Replacements in a minibinder against ADP-ribose pyrophosphatase

The binder covered a surface of Corynebacterium kutscheri ADP-ribose pyrophosphatase made of loops, exposed aromatic side chains and a cluster of glutamates. All structures and binding effects described here came from computational prediction, and none from a laboratory test.

Target sequence: MLKTMSANYRAEENHSTPASGFAAGPHGLALWGRFGAAGLALVAETEGTILMQHRAAWTAQGNTWALPGGARELGETAVETAVRETYEEAGIDPGVYQVMDTYITAGPYPADPHRPELAGNWTYSTVIAIAHHQVPTIANEESLELKWVELAEVEKLPLLGAFAQSWPVVYEKILATRQSF

Starting binder, 93 residues: NVEVPEDVRELMEEVADILVEDDELDETIEELLDAREKKDPKKVHKQMQKIMDRLKELDPQYLIAFKEVMSFGREYMEVYFKLLREKHEKKMQ

Predicted starting complex, target first:
């Protein structure tokens, strides 16, 4: 019988293998990206749209929609992560948009004393950026597609669970940011 | 050079074995690995969908396990596909 397993990792049961790259998450989970993660909320000001990623089917919560993004690398700020991941996932040159602000939209999740090999204080950061117009994208294998979605229509998409929870706050911040652009 | 927890490594091994041991997937695995090497996302999506459909047909728990392996991040996904290639090539000798 196949054992169905989460990324969960019981420290007492696996003393010989380090959990490199992971951080402690809620409910006993281990979250990839020991330095946290970040995504780019890239808004096209003229069209009133945001760049959305339709996640590949094989990912966790595949076929849902979220922001381009990924794990922070050693020494990266959240802005650097979001910008790098957007270039890698969507082929968008950072010169075509302006980074405006950054918000922690998940975490921090505390270190777990029962799993000391996992990093603590994991966060996900949403980086808000504005381009004057929509720009072309080049998706990689992690995306079924990339699409510019009207801001008011985002909540109607089948959103990644964590993103769905953060979207009301992110949307409010986007509207405020656009007023000062 | 990514190190993985023992539980995750065991899951990767088990899922790779399930794929390689199913003769129906031999061509699909070969085409998937080639598409990844050539960075052809549309072909990768096609072969991955075939794998997921076959795993669900065999046992829905296999599909759940496969998606868990794919969910851990780009570096762990690369470790898994290196493992899969090694097992596939050994079978096809």
């Amino acid at each position: 019988m196949l054992k169905t397993m989460s990324a969960n990792y019981r420290a007492e049961e696996n003393h010989s293998t380090p959990a490199s790259g992971f951080a402690a998450g809620p409910h006993g989970l281990a979250l990839w990206g020991r330095f946290g993660a970040a995504g780019l909320a890239l808004v096209a000001e003229t069209e009133g749209t945001i760049l959305m990623q339709h996640r590949a089917a094989w990912t966790a919560q595949g076929n849902t929609w979220a922001l381009p993004g990924g794990a922070r690398e050693l020494g990266e700020t959240a802005v650097e992560t979001a910008v790098r991941e957007t270039y890698e996932e969507a082929g968008i040159d950072p010169g075509v948009y302006q980074v405006m602000d950054t918000y922690i939209t998940a975490g921090p999740y505390p270190a777990d004393p029962h799993r000391p090999e996992l990093a603590g204080n994991w966060t996900y950061s949403t980086v808000i950026a504005i381009a004057h117009h929509q720009v072309p994208t080049i998706a990689n294998e992690e995306s079924l597609e990339l699409k510019w979605v009207e801001l008011a229509e985002v909540e109607k998409l089948p959103l990644l669970g964590a993103f769905a929870q953060s979207w009301p706050v992110v949307y409010e911040k986007i509207l405020a940011t656009r007023q000062s652009f | 050079n990514v190190e993985v927890p023992e539980d995750v490594r065991e899951l990767m091994e088990e899922v790779a074995d399930i794929l390689v041991e199913d003769d129906e997937l031999d061509e699909t695995i070969e085409e998937l690995l080639d598409a990844r090497e050539k960075k052809d996302p549309k072909k990768v999506h096609k072969q991955m969908q075939k794998i997921m459909d076959r795993l669900k047909e065999l046992d829905p728990q296999y599909l759940i396990a496969f998606k868990e392996v794919m969910s851990f991040g780009r570096e762990y996904m690369e470790v898994y596909f290196k493992l899969l290639r090694e097992k596939h090539e050994k079978k096809m000798q």

Each candidate was built on the working design, the best one so far, and compared with it.

As long as V4I, K56I and F72Y were included, the binder was predicted to track the starting design closely. Binder position 72, in helix 4, had rested on target F22, and tyrosine also reached target Y9 and W32, with no net benefit. Positions 4 and 56 made no lasting contact before or after. The replacements were not kept.

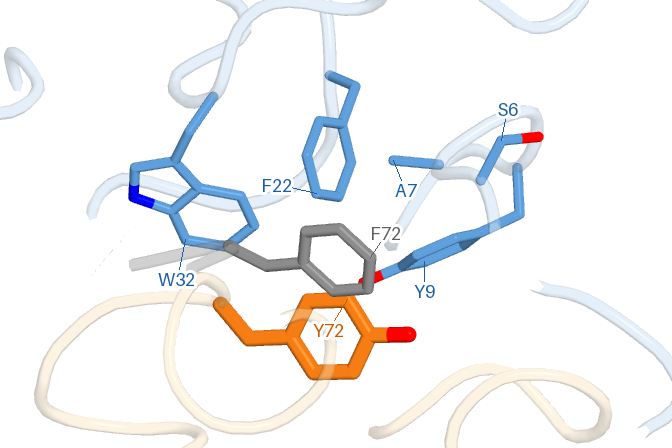
F72Y near target Y9, F22 and W32, with the old side chain gray, the new one orange and target residues blue. These views use one predicted model apiece and draw its polar contacts as dashes; the text goes by what most predictions agree on, which may be fewer bonds.

E68A with E75W seemed to leave predicted affinity intact. The binder shifted, alanine gave up the helix 4 contact with target M5, and tryptophan found no steady partner, as the glutamate before it had not. The M5 contact therefore looked dispensable. The working design stayed as it was.

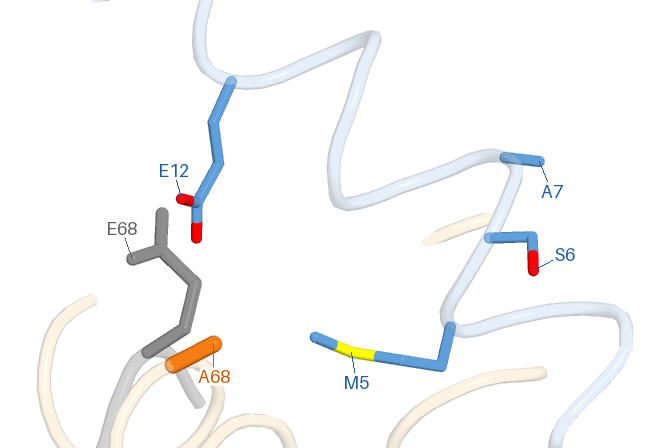
E68A near target M5, S6 and A7.

When the binder underwent V2F, E6S and E14M, its complex was expected to form less readily. In helix 1, binder E14 had lain against target L2 and hydrogen-bonded to the backbone of target K3. Methionine kept neither contact, and the binder moved. That loss was a plausible cause, although the other replacements, both at noncontacting positions, were not tested separately.

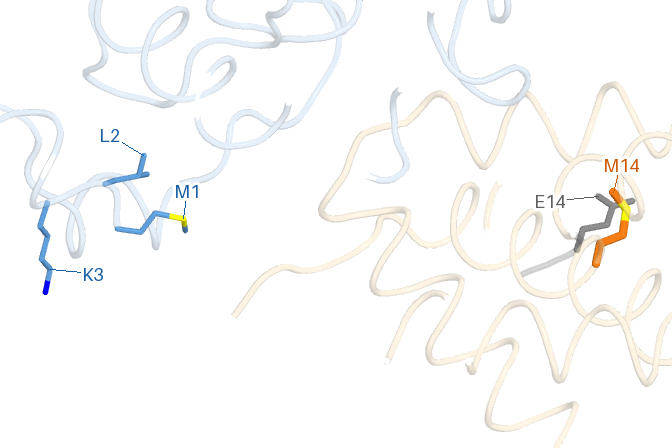
E14M near target M1, L2 and K3.

The next candidate held E6L, V44K and M48F, and its predicted effect was strongly unfavorable for binding. No reliable placement on the target emerged. In helix 3, binder V44 had touched target E141 and binder M48 had lain against target W58, while position 6 had been free. Lysine or a rigid ring may have fitted poorly there, but this candidate could not separate them.

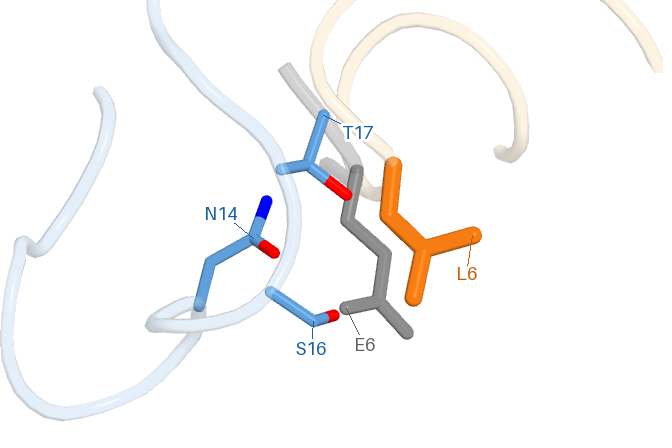
E6L near target N14, S16 and T17.

With E3D, Q47L and M77R included, the binder was predicted to outbind the working design. In helix 5, binder M77 had only grazed target W58 and E141. Arginine, with its long stem and charged tip, packed against W58 and formed a salt bridge to target E142 as the binder shifted. This was the likeliest source of the gain, since D3 and L47 had no steady contacts, though it was not isolated. All three replacements entered the working design.

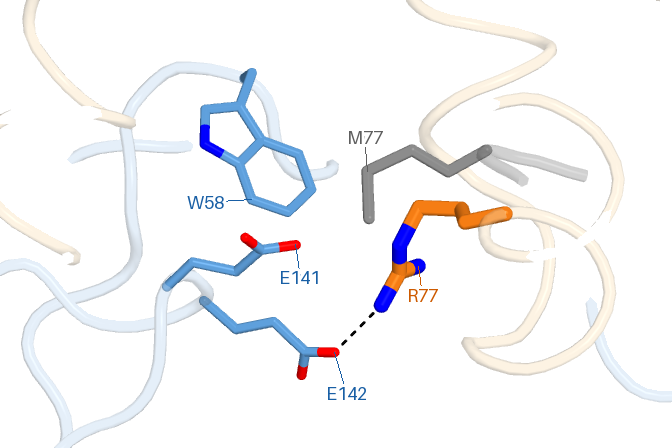
M77R near target W58, E141 and E142.

V44Y with R74E seemed to diminish predicted affinity sharply. Binder R74, in helix 5, had formed salt bridges with target E85, E88, E89 and E142, despite lying near target R84. Glutamate lost them all and was probably repelled by the cluster. Tyrosine added a hydrogen bond to target E141, but the binder moved and also lost contacts with target N140 and F22.

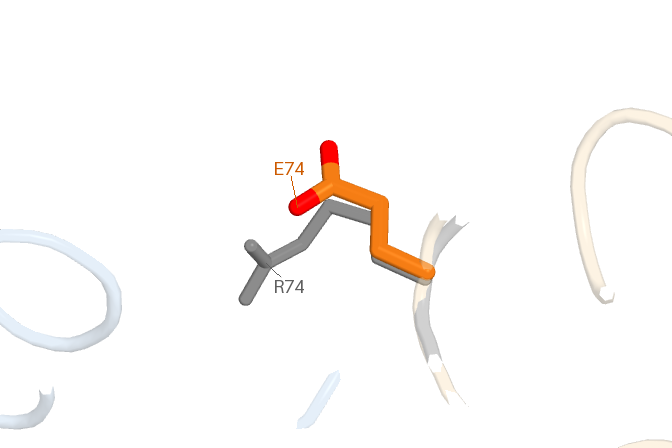
R74E, with no target residue close enough to be drawn.

Once the binder underwent V44A, M52K and R74I, the modelled complex formed far less readily, with no dependable arrangement. Isoleucine could not pair with the target's glutamates, alanine shortened the side chain facing target E141, and lysine put a charge where binder M52 had covered target A57 and W58. Any of these could have contributed.

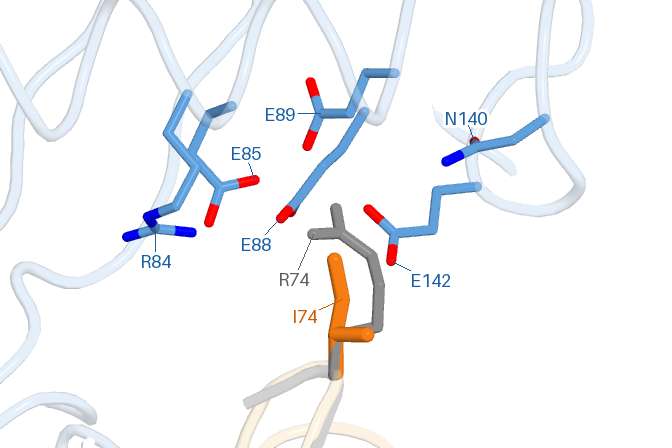
R74I near target R84, E85, E88, E89 and E142.

For M52N alone, the computed effect on binding was strongly unfavorable. The binder no longer settled in a convincing position. Methionine had extended from helix 3 onto target A57 and W58, and the shorter, polar asparagine presumably could not supply that hydrophobic cover.

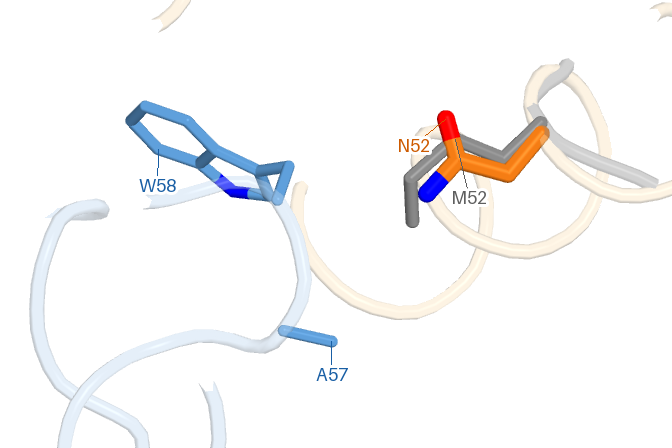
M52N near target A57 and W58.

Carrying H45D, Q49F and R74Y, the binder was predicted to underperform the working design by a wide margin, and its placement became uncertain. Binder H45 had hydrogen-bonded to the backbone of target E141 and S143 and leaned on target L144. Aspartate brought negative charge to that acidic stretch, while tyrosine removed the positive charge at 74. Binder Q49 had only brushed target A57. The share of each replacement was unresolved.

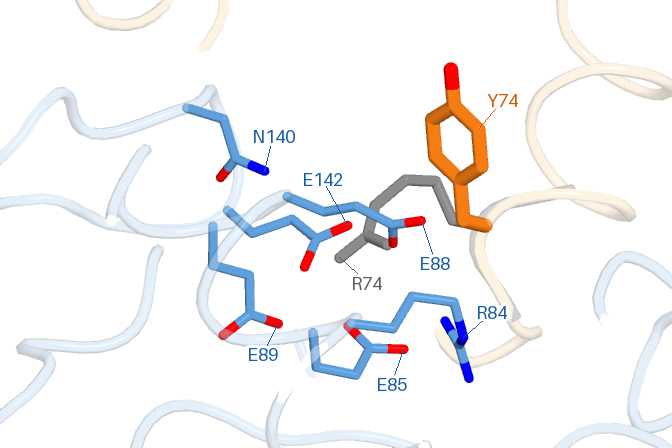
R74Y near target R84, E85, E88, E89 and E142.

K67L, F72Q and Y76Q together seemed to lower computed affinity. Binder F72 had rested on target F22 and W32, and binder Y76 on W32. In the shifted complex, Q72 merely skimmed target Y9 and W32, and Q76 had no lasting contact. Leucine at 67 packed more closely on target W58 than lysine had, but apparently could not offset the missing rings.

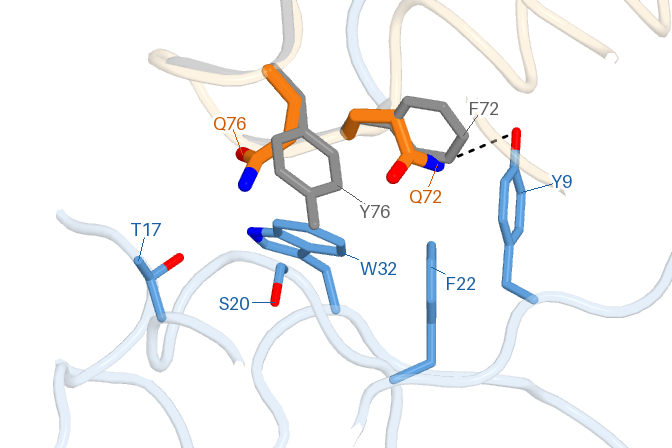
F72Q and Y76Q near target Y9, F22 and W32.

If the binder underwent V2W and R36H, its complex was expected to form less readily. Binder R36, in helix 2, had made a salt bridge with target E141. Histidine still touched and hydrogen-bonded to that glutamate as the binder shifted, but, being mostly uncharged, was probably a weaker partner. Position 2 remained out of contact.

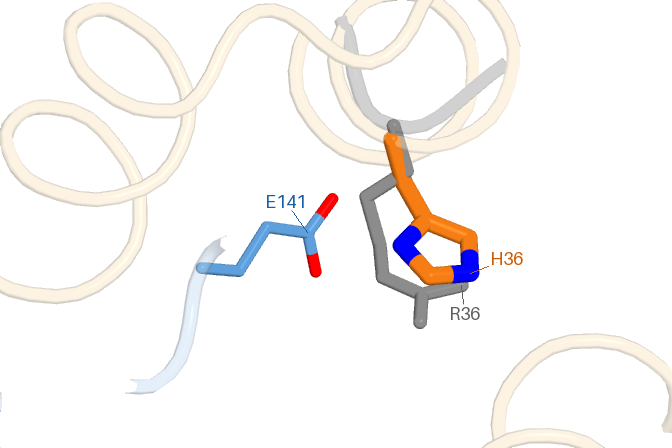
R36H near target E141.

V44K was then tried by itself, and the predicted effect was strongly unfavorable for binding. No trustworthy complex emerged, which suggested that this replacement could account for the earlier loss with E6L and M48F. Valine had packed against target E141, so a positive charge might have looked suitable. The contacts did not explain the result.

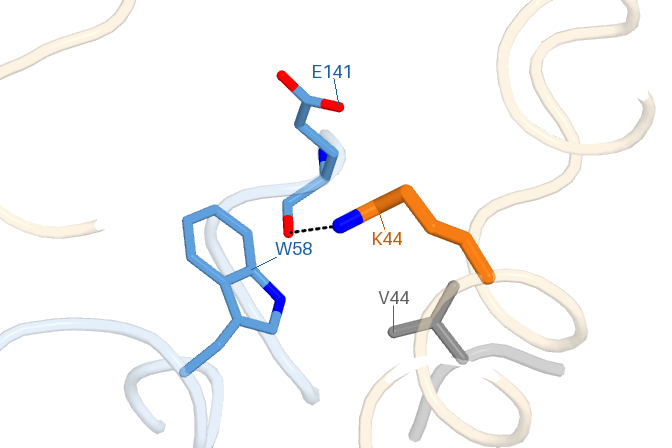
V44K near target W58 and E141.

As long as R36M and Y76L were present, the binder was predicted to fall short of the working design. Leucine preserved the contact with target W32, but methionine lost the salt bridge to target E141, and the binder moved. Together with the histidine candidate, this pointed toward a positive charge at binder position 36, though neither replacement there was tested alone.

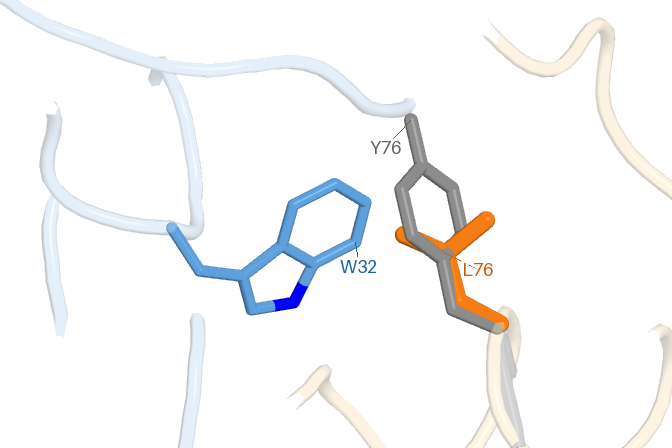
Y76L near target W32.

M70Q, R74D and E75R appeared to reduce modelled affinity greatly, leaving no well-defined complex. Glutamine made the binder side chain against target W58 more polar, and aspartate put a negative charge at the glutamate cluster. Binder E75 had touched target P18 and lain near the like charge of target E73, so arginine there was chemically reasonable, but it did not rescue the combination.

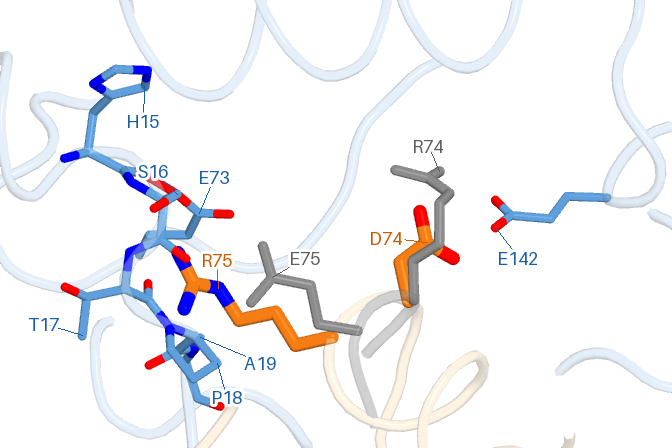
R74D and E75R near target P18, E73 and E142.

After V44F, F72H and E75Y, the complex was expected to form about as readily as before. The binder shifted, with phenylalanine reaching target W58 as well as E141, histidine retaining target F22 and W32, and tyrosine touching target P18 without the former charge conflict. Position 44 could evidently hold a large nonpolar side chain, and position 72 a different ring. None was carried forward.

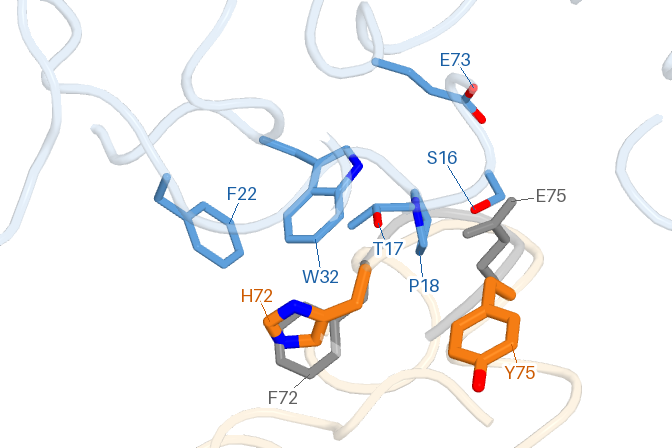
F72H and E75Y near target P18, F22, W32 and E73.

For the candidate with M70K and F72Y, the computed effect was strongly unfavorable, and no credible binding position was found. Tyrosine at 72 had been tolerated in the first candidate, so suspicion fell on lysine. It introduced a charge where binder M70, in helix 4, had offered target W58 a hydrophobic surface.

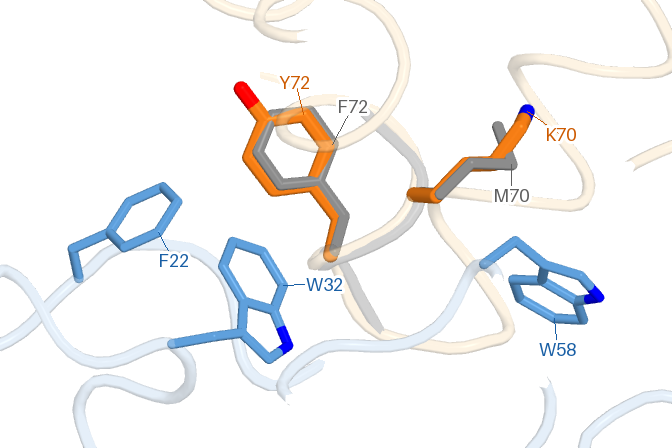
F72Y and M70K near target F22, W32 and W58.

With P41L and Q61S in place, the binder was predicted to outbind the working design. Proline in helix 3 had touched target N140 and E141, and the longer leucine also reached target A139. S61 lightly met target L2 and S6, where glutamine had made no steady contact. Elsewhere, binder R77 gained a salt bridge to target E141 and binder K67 packed on target W58, while binder V44 left E141. Better coverage of the loop may have helped, though neither replacement was isolated. Both joined the working design.

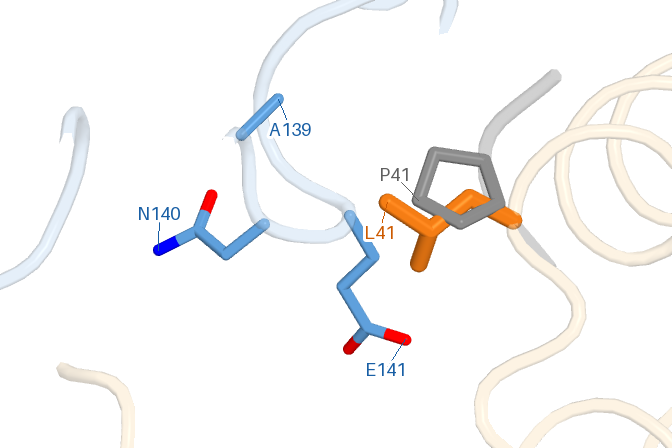
P41L near target A139, N140 and E141.

M12Q seemed to enhance predicted affinity. Neither side chain at this helix 1 position held a steady contact with the target. Binder F72 gained target P18 and binder E14 lost target L2, so the effect was probably indirect, and the contacts offered no clear cause. The replacement was kept.

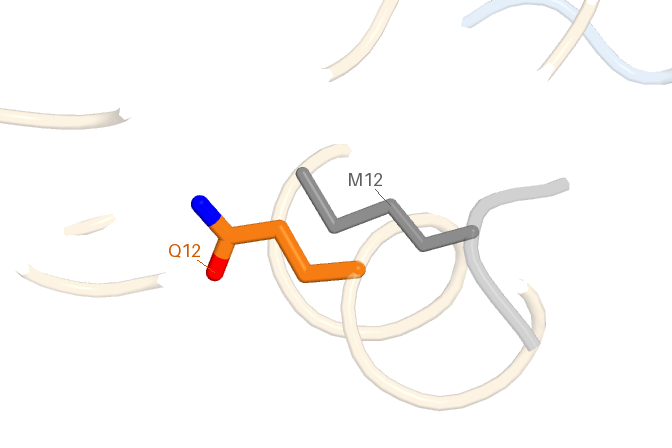
M12Q, with no target residue close enough to be drawn.

That candidate was the best overall, combining E3D, M12Q, P41L, Q47L, Q61S and M77R. It was predicted to bind far better than the start, with a confidently modelled interface. Binder P5, D7, V8 and L11 now lay along target P18 to S20, whereas that end of the starting binder had touched target L2, K3 and Y9.

Final binder: NVDVPEDVRELQEEVADILVEDDELDETIEELLDAREKKDLKKVHKLMQKIMDRLKELDPSYLIAFKEVMSFGREYREVYFKLLREKHEKKMQ

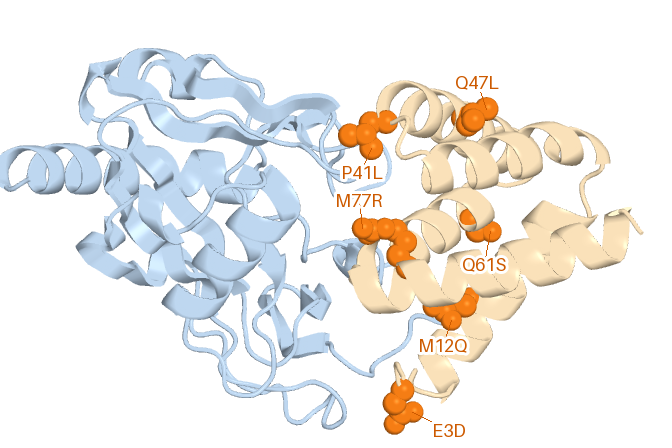
The whole final complex, with the target pale blue, the binder pale orange and side chains that differ from the start as orange spheres.

Against this target, the predictions favored well-placed positive charge facing the glutamates: binder R74 at target E85, E88, E89 and E142, binder R77 at E141 and E142, and binder R36 at E141. They also favored hydrophobic cover of target W58 by binder M48, M52 and M70, with the clearest evidence at 52. A ring at binder 72 and a ring or other nonpolar side chain at 76 suited target F22 and W32. Along the target stretch from A139 to L144, the best design used leucine at binder 41 and the backbone hydrogen bonding of binder H45.

The predictions disfavored acidic or neutral side chains at binder 74, loss of the charge at 36, and polar or charged side chains at 52 and 70, although most of that evidence came from combined replacements. Lysine at 44 was disfavored on its own, so nearness to a target glutamate was not reason enough to add a positive charge.